Target, the transcriptional regulator MraZ from Alphaproteobacteria: MAEGTKARAFISTTTVKVDAKGRLSVPAPLRTQLVAMGGEEELVAYPNFKLPCIECCHRDRLDQMCEATDELDVFSEQVDDIQGLIFGLSQALAWDTTGRITLPDLFIEHARIAGAAVITGMGRTFRIWNPEEYKADLAARMQRAKAEGLSLVLSRSGVGK

Starting nanobody, numbered sequentially along its chain: QVQLQESGGGLVQAGGSLRLSCAASGRTDNIIAVGWFRKAPGKEREFVAAIIQLNGKTYYADSVKGRFAFSRDNAKNTVYLQMNSLKPEDTAVYYCVALVLEYDSYDSFKFRAYWGQGTQVTVSS

In silico complex, binder last:
């Protein structure tokens, strides 16, 4: 059942080891979800636009990003550079028979990956973090939630609407 | 959603310096680029400077190149525009703008531009 499952969230947080060549195991639940969404045994990844982490998703999401056009023209003189960085740095990373991918050197440098990584679900994506950077980001998110009075609207999507 | 708050404008004599700040709050992890535009009376709003968040590459209008410099503090979600050797022609309301790539829950990704309220810079001769 593929169509409804494409809305299923990537969840949970797992710490994995990263070897000297940048290899890590992608948690089985995430791999199973990616395969259920269709296509190859792979994930698509790119450097997060701002945060020192790697954004990971199904290929369909990258394709959807390619279709975005709305208010991009405010930065019309920078469009080629913006799109080239987003899509030119994106990579498909196929996992091997043991569920491992190899992070490109650019991703390791961007996220400051060394020895271990935290893989955490973000709903429509999941992220690969240096553990210390993840801890800092989590703390910052909690502080922002307090300052802004953020509440979760858990009944809004997929729950008996 | 992203909210932007500018500060640092004011009155300065020609040849002087000011530093503008633009603090971002809200869902800032999807910001792609931040820019400064300015609007002087009787003129069209014009591009001043931009920074791409991913690689830190900066862009400047020819009229400010060499005099203005972008910097950022990612921990504070703030960018700065250092304005040196100011001229009366630099007098304008300066607007910060953030380009954000957002996912519409029903359709697709959209680029959205979020603008600050502006800060007045006045350079006296």
């Amino acid at each position: 059942m593929a169509e409804g499952t494409k809305a299923r969230a990537f969840i949970s947080t797992t710490t994995v080891k990263v070897d000297a060549k940048g290899r890590l195991s992608v948690p089985a639940p995430l791999r199973t979800q990616l395969v259920a969404m269709g296509g190859e045994e792979e994930l698509v990844a790119y450097p997060n636009f701002k945060l020192p982490c790697i954004e990971c998703c199904h290929r369909d999401r990258l394709d959807q990003m390619c279709e975005a056009t709305d208010e991009l023209d405010v930065f019309s003189e920078q469009v080629d550079d913006i799109q080239g960085l987003i899509f030119g740095l994106s990579q498909a990373l196929a996992w091997d028979t043991t569920g491992r991918i190899t992070l490109p050197d650019l991703f390791i440098e961007h996220a400051r990956i060394a020895g271990a990584a935290v893989i955490t679900g973000m709903g429509r994506t999941f992220r690969i973090w240096n553990p210390e950077e993840y801890k800092a980001d989590l703390a910052a998110r909690m502080q922002r939630a307090k300052a802004e009075g953020l509440s979760l609207v858990l009944s809004r999507s997929g729950v008996g609407k | 959603q992203v909210q932007l708050q500018e500060s640092g404008g004011g009155l300065v004599q020609a040849g002087g310096s000011l530093r503008l700040s633009c603090a971002a709050s809200g869902r800032t992890d999807n910001i792609i680029a931040v820019g400064w535009f300015r609007k002087a009376p009787g003129k069209e709003r014009e591009f001043v400077a931009a920074i791409i968040q991913l690689n830190g590459k900066t862009y400047y209008a020819d009229s400010v190149k060499g005099r203005f410099a972008f910097s950022r503090d990612n921990a504070k979600n703030t960018v700065y525009l250092q304005m040196n050797s100011l001229k009366p022609e630099d007098t304008a309301v300066y607007y910060c703008v953030a380009l954000v790539l957002e996912y519409d829950s029903y359709d697709s990704f959209k680029f959205r531009a979020y603008w600050g309220q502006g800060t007045q810079v006045t350079v006296s001769s």

All structures and binding effects here are computed estimates, untested by experiment.

## Round 1: positions 26 and 29

Q: With serine in place of Gly26 and asparagine in place of Asp29, both in CDR1, does the binder outperform the starting baseline?

A: No, it is predicted to underperform. Neutral asparagine loses Asp29's salt bridges to the target's Arg127 and Arg141, a likely cost. Position 26 makes no lasting contact either way.

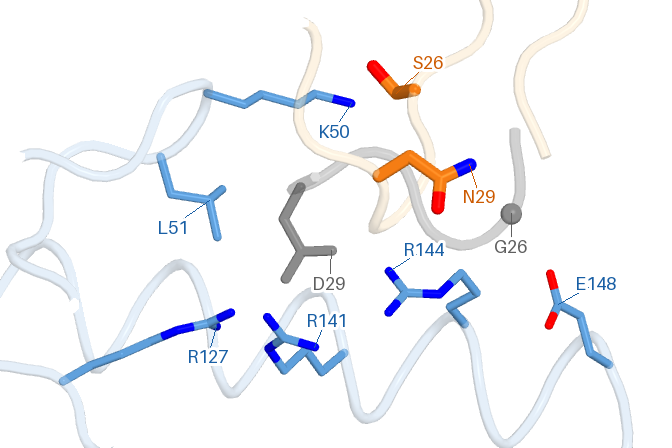
Asn29 and Ser26 with target Lys50, Arg127 and Arg141; old side chains are gray, new ones orange and target residues blue. These views use one predicted model apiece and draw its polar contacts as dashes; the text goes by what most predictions agree on, which may be fewer bonds.

## Round 2: positions 54 and 59

Q: Would you expect tyrosine in place of Leu54 and valine in place of Tyr59, both in CDR2, to destabilise the complex?

A: Yes, it is likely much destabilised. Leu54 packs against target Phe49 and Leu85, while Tyr59 hydrogen-bonds to target Asp81, which valine's side chain cannot do. No reliable model emerges to show which change matters.

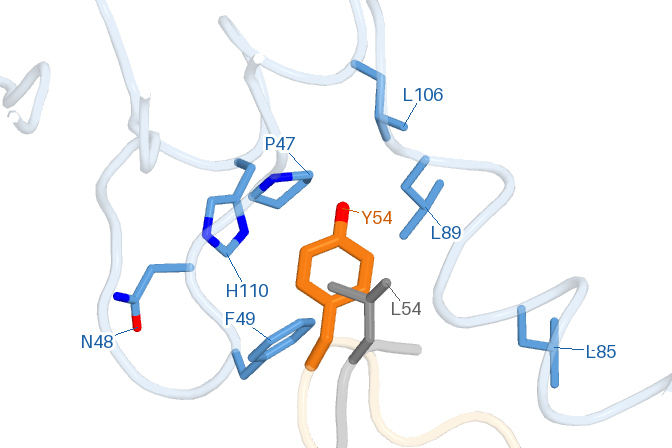
Tyrosine replacing Leu54, with target Phe49 and Leu85.

## Round 3: positions 34 and 54

Q: Hypothetically, would leucine in place of Val34 and glutamine in place of Leu54 make binding worse or better?

A: Much worse, by prediction. Position 34 only grazes target Phe75 in either form. Gln54 keeps target Phe49 but loses Leu85, perhaps because its polar amide suits this greasy patch poorly.

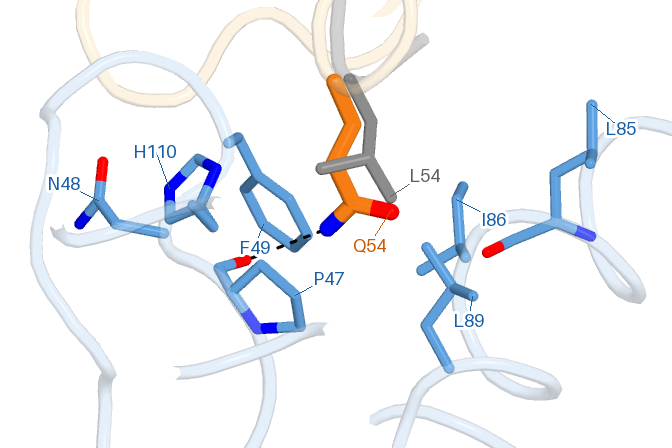
Glutamine replacing Leu54, with target Phe49 and Leu85.

## Round 4: positions 52 and 109

Q: Does tyrosine in place of both Ile52 (CDR2) and Phe109 (CDR3) raise, lower or preserve binding?

A: It sharply lowers predicted binding. Ile52 rests on target Asp81, Ile82 and Leu85, and Phe109 on Arg61, Gln64 and Met65. Either larger residue might crowd its site, but the new arrangement is too uncertain to tell.

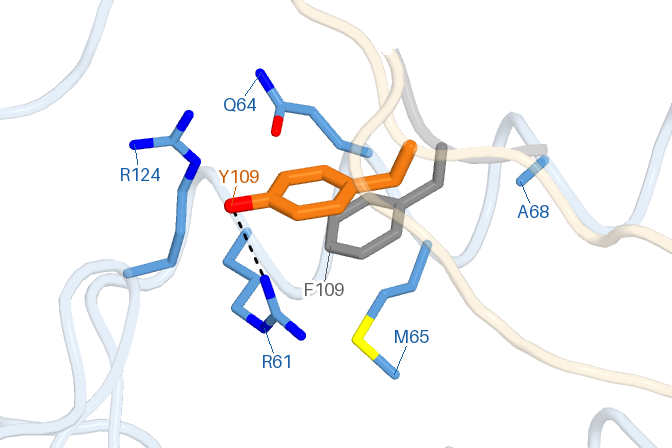
Tyrosine replacing Phe109, with target Arg61, Gln64 and Met65.

## Round 5: position 99

Q: With threonine in place of Leu99 in CDR3, does the binder hold on more tightly?

A: Seemingly not; its modelled grip loosens. Leucine reaches target Leu72 and Phe75, whereas shorter, more polar threonine keeps only Phe75. This spot appears to favor a longer hydrophobic side chain.

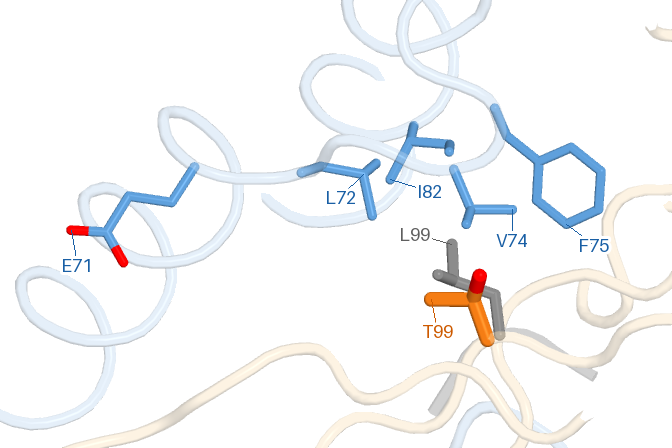
Threonine replacing Leu99, with target Leu72 and Phe75.

## Round 6: positions 32 and 109

Q: Do arginine in place of Ile32 (CDR1) and leucine in place of Phe109 undermine what the baseline does well?

A: Yes, predicted binding suffers badly. Ile32 sits among the target's hydrophobic Phe49, Ile82 and Ile86, where burying a charge could be costly. With two changes and no trustworthy model, that remains conjecture.

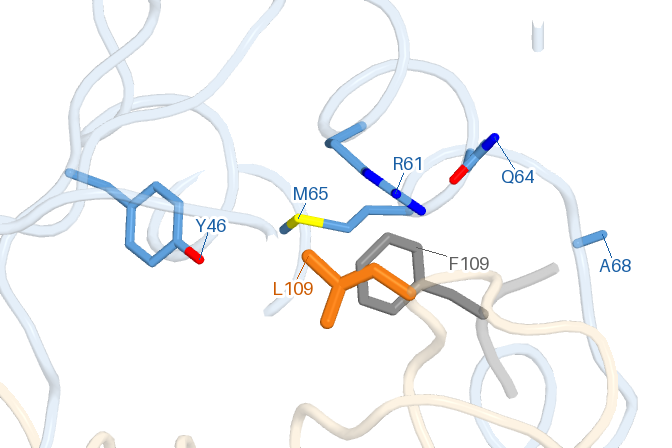
Leucine replacing Phe109, with target Arg61, Gln64 and Met65.

## Round 7: position 59

Q: Does the variant with lysine in place of Tyr59 outperform the baseline?

A: No, its predicted binding falls far short. Tyrosine lies against target Gln78 and hydrogen-bonds to Asp81. Lysine might seem a match for that acid, but the variant cannot be placed reliably, suggesting that charge is no substitute for the ring and hydroxyl.

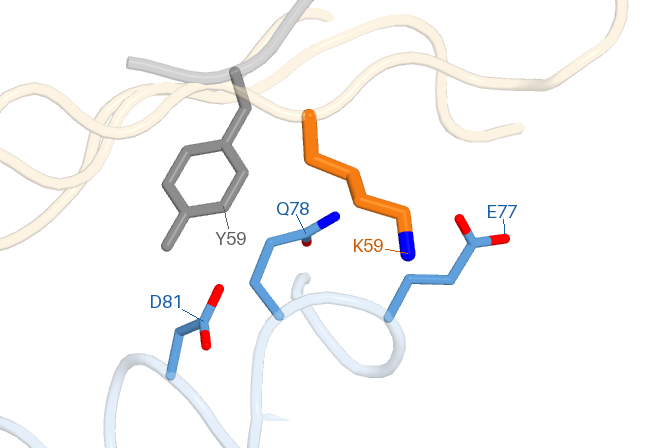
Lysine replacing Tyr59, with target Glu77, Gln78 and Asp81.

## Round 8: positions 53 and 107

Q: Would you expect tryptophan in place of Gln53 (CDR2) and serine in place of Asp107 (CDR3) to destabilise the complex?

A: No, it is likely stabilised, and this becomes the baseline. Tryptophan's broad ring covers target Phe49 and Lys50, which glutamine only brushed. Asp107 had no stable partner, while Ser107 hydrogen-bonds to target Arg124 and, through its backbone, Arg61. Either substitution could account for the gain.

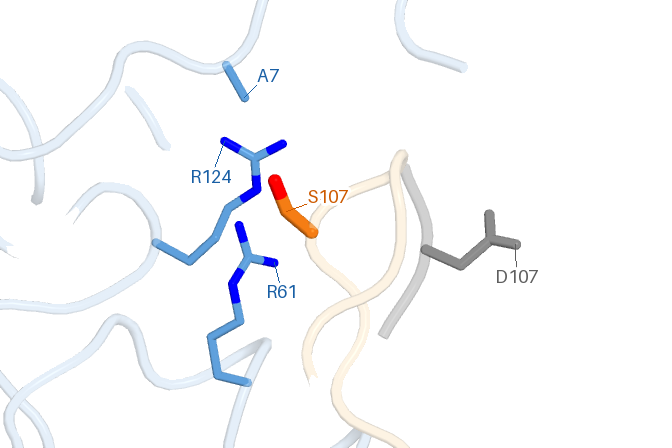
Serine replacing Asp107, with target Arg61 and Arg124 and the old binder overlaid on the new pose.

## Round 9: positions 99 and 103

Q: Hypothetically, would histidine in place of Leu99 and arginine in place of Tyr103, both in CDR3, make binding worse or better?

A: Far worse, by prediction, with no dependable structure. Histidine brings polarity to the target's Leu72 and Phe75. Tyr103 lies on target Arg124 and Thr125, where another positive charge may be repelled.

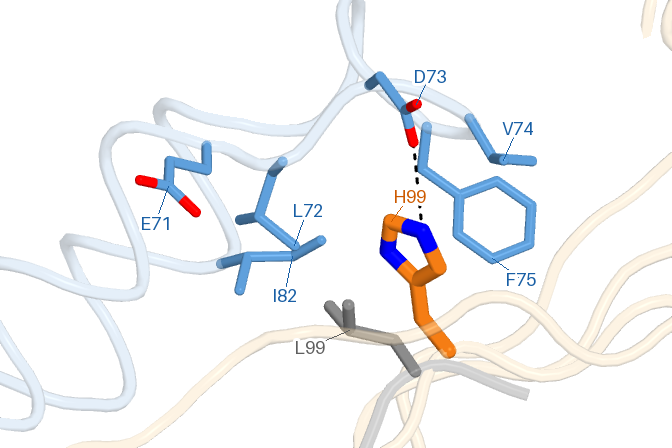
Histidine replacing Leu99, with target Leu72 and Phe75.

## Round 10: positions 107 and 113

Q: Do isoleucine in place of Ser107 and proline in place of Ala113, both in CDR3, raise, lower or preserve binding?

A: They lower predicted binding. Ile107 trades serine's bonds to target Arg61 and Arg124 for a backbone bond to Gln64. Proline, lacking a backbone NH, loses Ala113's hydrogen bond to target Glu71. Both changes may contribute.

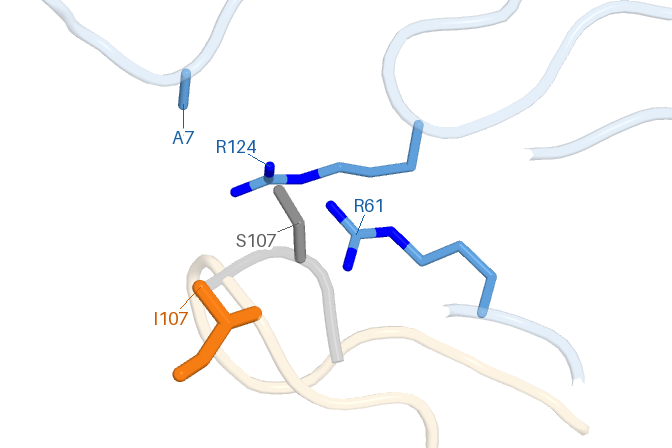
Isoleucine replacing Ser107, with target Arg61 and Arg124.

## Round 11: positions 54 and 103

Q: With isoleucine in place of Leu54 and arginine in place of Tyr103, does the binder hold on more tightly?

A: Seemingly not; its modelled grip weakens. Ile54 keeps leucine's contacts and adds target Pro47. Arg103 lands near the target's Arg61 and Arg124, making charge repulsion the likelier cause.

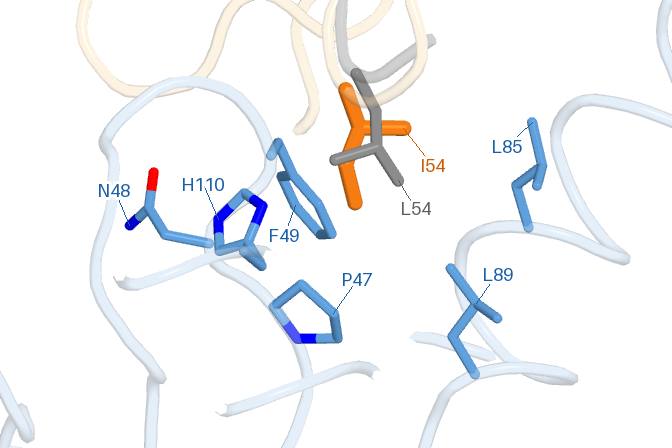
Isoleucine replacing Leu54, with target Pro47, Phe49 and Leu85.

## Round 12: position 29

Q: Does asparagine in place of Asp29, on its own, undermine the baseline?

A: Yes, predicted binding weakens. Asparagine still touches target Leu51 but loses the salt bridges to Arg127 and Arg141 and a backbone bond to Asn48. The two side chains are similar in size, which points to the charge.

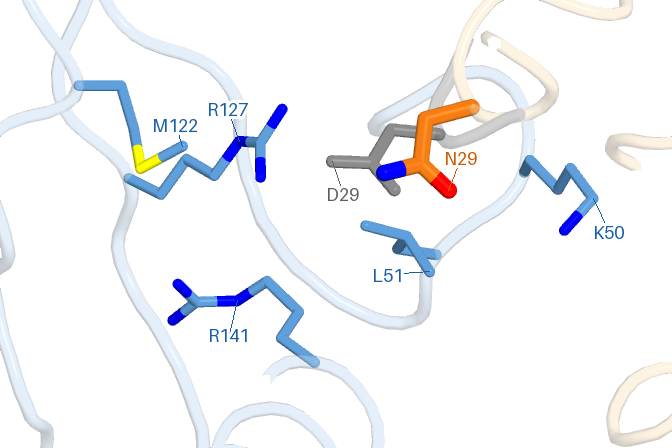
Asparagine replacing Asp29, with target Leu51, Arg127 and Arg141.

## Round 13: position 32

Q: Does the variant with phenylalanine in place of Ile32 outperform the baseline?

A: No, it is predicted to underperform. The ring extends contact from target Phe49 to Ile82, Leu85 and Ile86. However, the binder's Asn30, Ile31 and Ile52 lose their respective holds on Asn48, Lys50 and Phe49, so the added bulk may displace its neighbours.

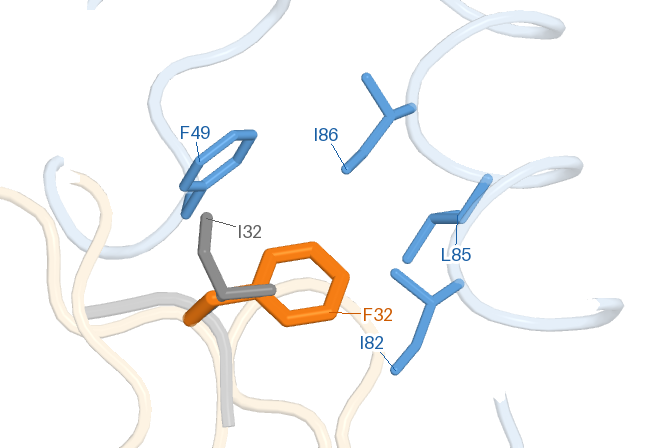
Phenylalanine replacing Ile32, with target Phe49, Ile82, Leu85 and Ile86.

## Round 14: position 109

Q: Would you expect valine in place of Phe109 to destabilise the complex?

A: No, it is likely stabilised, and valine joins the baseline. Like phenylalanine, it packs on target Arg61 and Met65, and binder Tyr103 now reaches Arg61 too. A compact residue may let CDR3 settle better, though Ser107 loses its bonds to both target arginines and the contacts do not fully explain the gain.

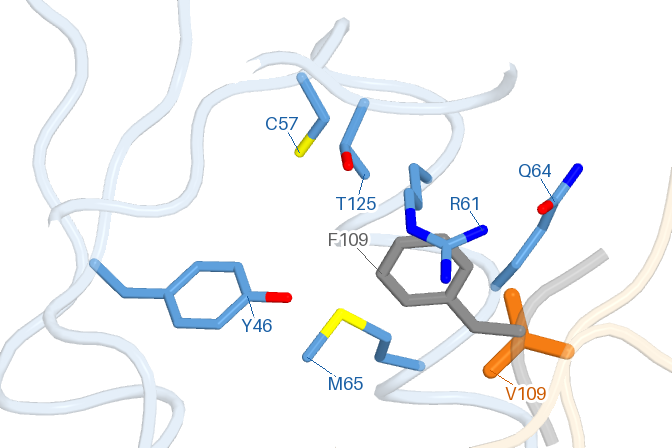
Valine replacing Phe109, with target Arg61, Gln64 and Met65.

## Round 15: positions 54 and 106

Q: Hypothetically, would phenylalanine in place of Leu54 and tryptophan in place of Tyr106 (CDR3) make binding worse or better?

A: Neither, by prediction, so the baseline stands. Phe54 adds target Pro47, Leu89 and His110, while Trp106 spreads from target Arg124 to Ala7, Arg8, Phe10 and Met37. The wider contact brings no clear benefit, for reasons the model leaves open.

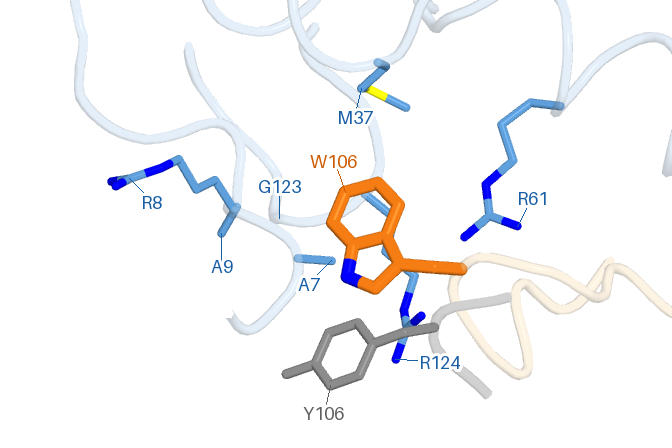
Tryptophan replacing Tyr106, with target Ala7, Arg8, Met37 and Arg124.

## Round 16: positions 31 and 101

Q: Do threonine in place of Ile31 (CDR1) and isoleucine in place of Leu101 (CDR3) raise, lower or preserve binding?

A: They raise predicted binding, and both are kept. Thr31 eases off target Lys50, which regains a hydrogen bond with binder Thr28. Ile101 keeps target Met65 and adds Tyr46, perhaps because its branching fits better. Their separate effects are unknown.

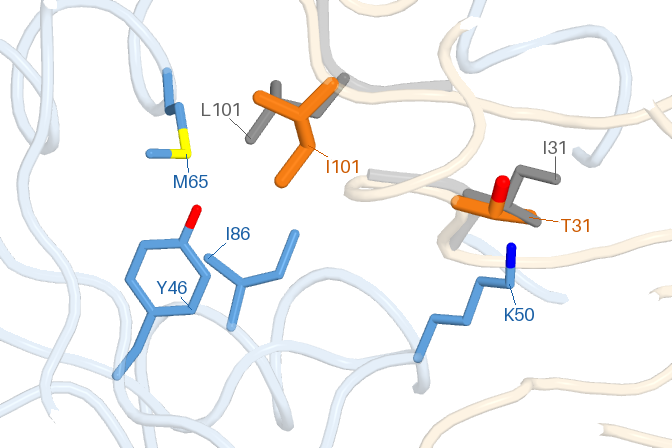
Isoleucine replacing Leu101 and threonine replacing Ile31, with target Tyr46, Lys50 and Met65.

## What this target favors

The best design carries Thr31, Trp53, Ile101, Ser107 and Val109, and is predicted to bind far better than the start: QVQLQESGGGLVQAGGSLRLSCAASGRTDNTIAVGWFRKAPGKEREFVAAIIWLNGKTYYADSVKGRFAFSRDNAKNTVYLQMNSLKPEDTAVYYCVALVIEYDSYSSVKFRAYWGQGTQVTVSS

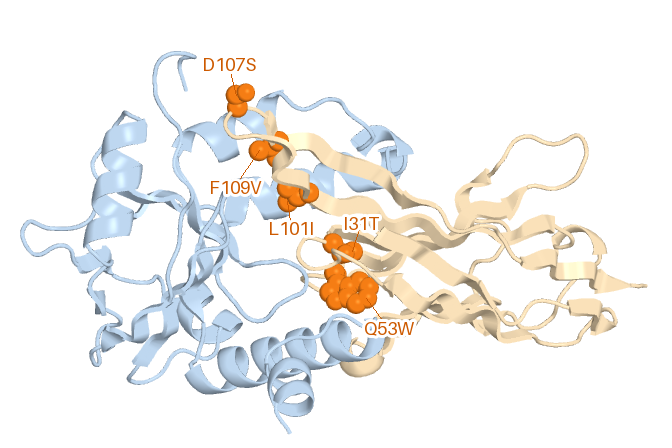
The final complex, with the target pale blue, the binder pale orange and substituted side chains as orange spheres.

The predictions favor well-fitted hydrophobic side chains: binder Ile32, Ile52 and Leu54 around target Phe49, Ile82 and Leu85, Leu99 against Leu72 and Phe75, and compact Val109 at Met65. Trp53 on target Phe49 and Ile101 on Tyr46 fit this pattern, though each arrived with a second substitution.

Among polar contacts, they favor an acid at binder position 29, facing Arg127 and Arg141, and tyrosine at 59, facing Gln78 and Asp81. They argue against polar residues at 99, extra bulk at 32 and lysine at 59. From paired substitutions, they also caution against glutamine at 54, positive charge at 103 and proline at 113. Touching more of the target does not by itself improve predicted binding.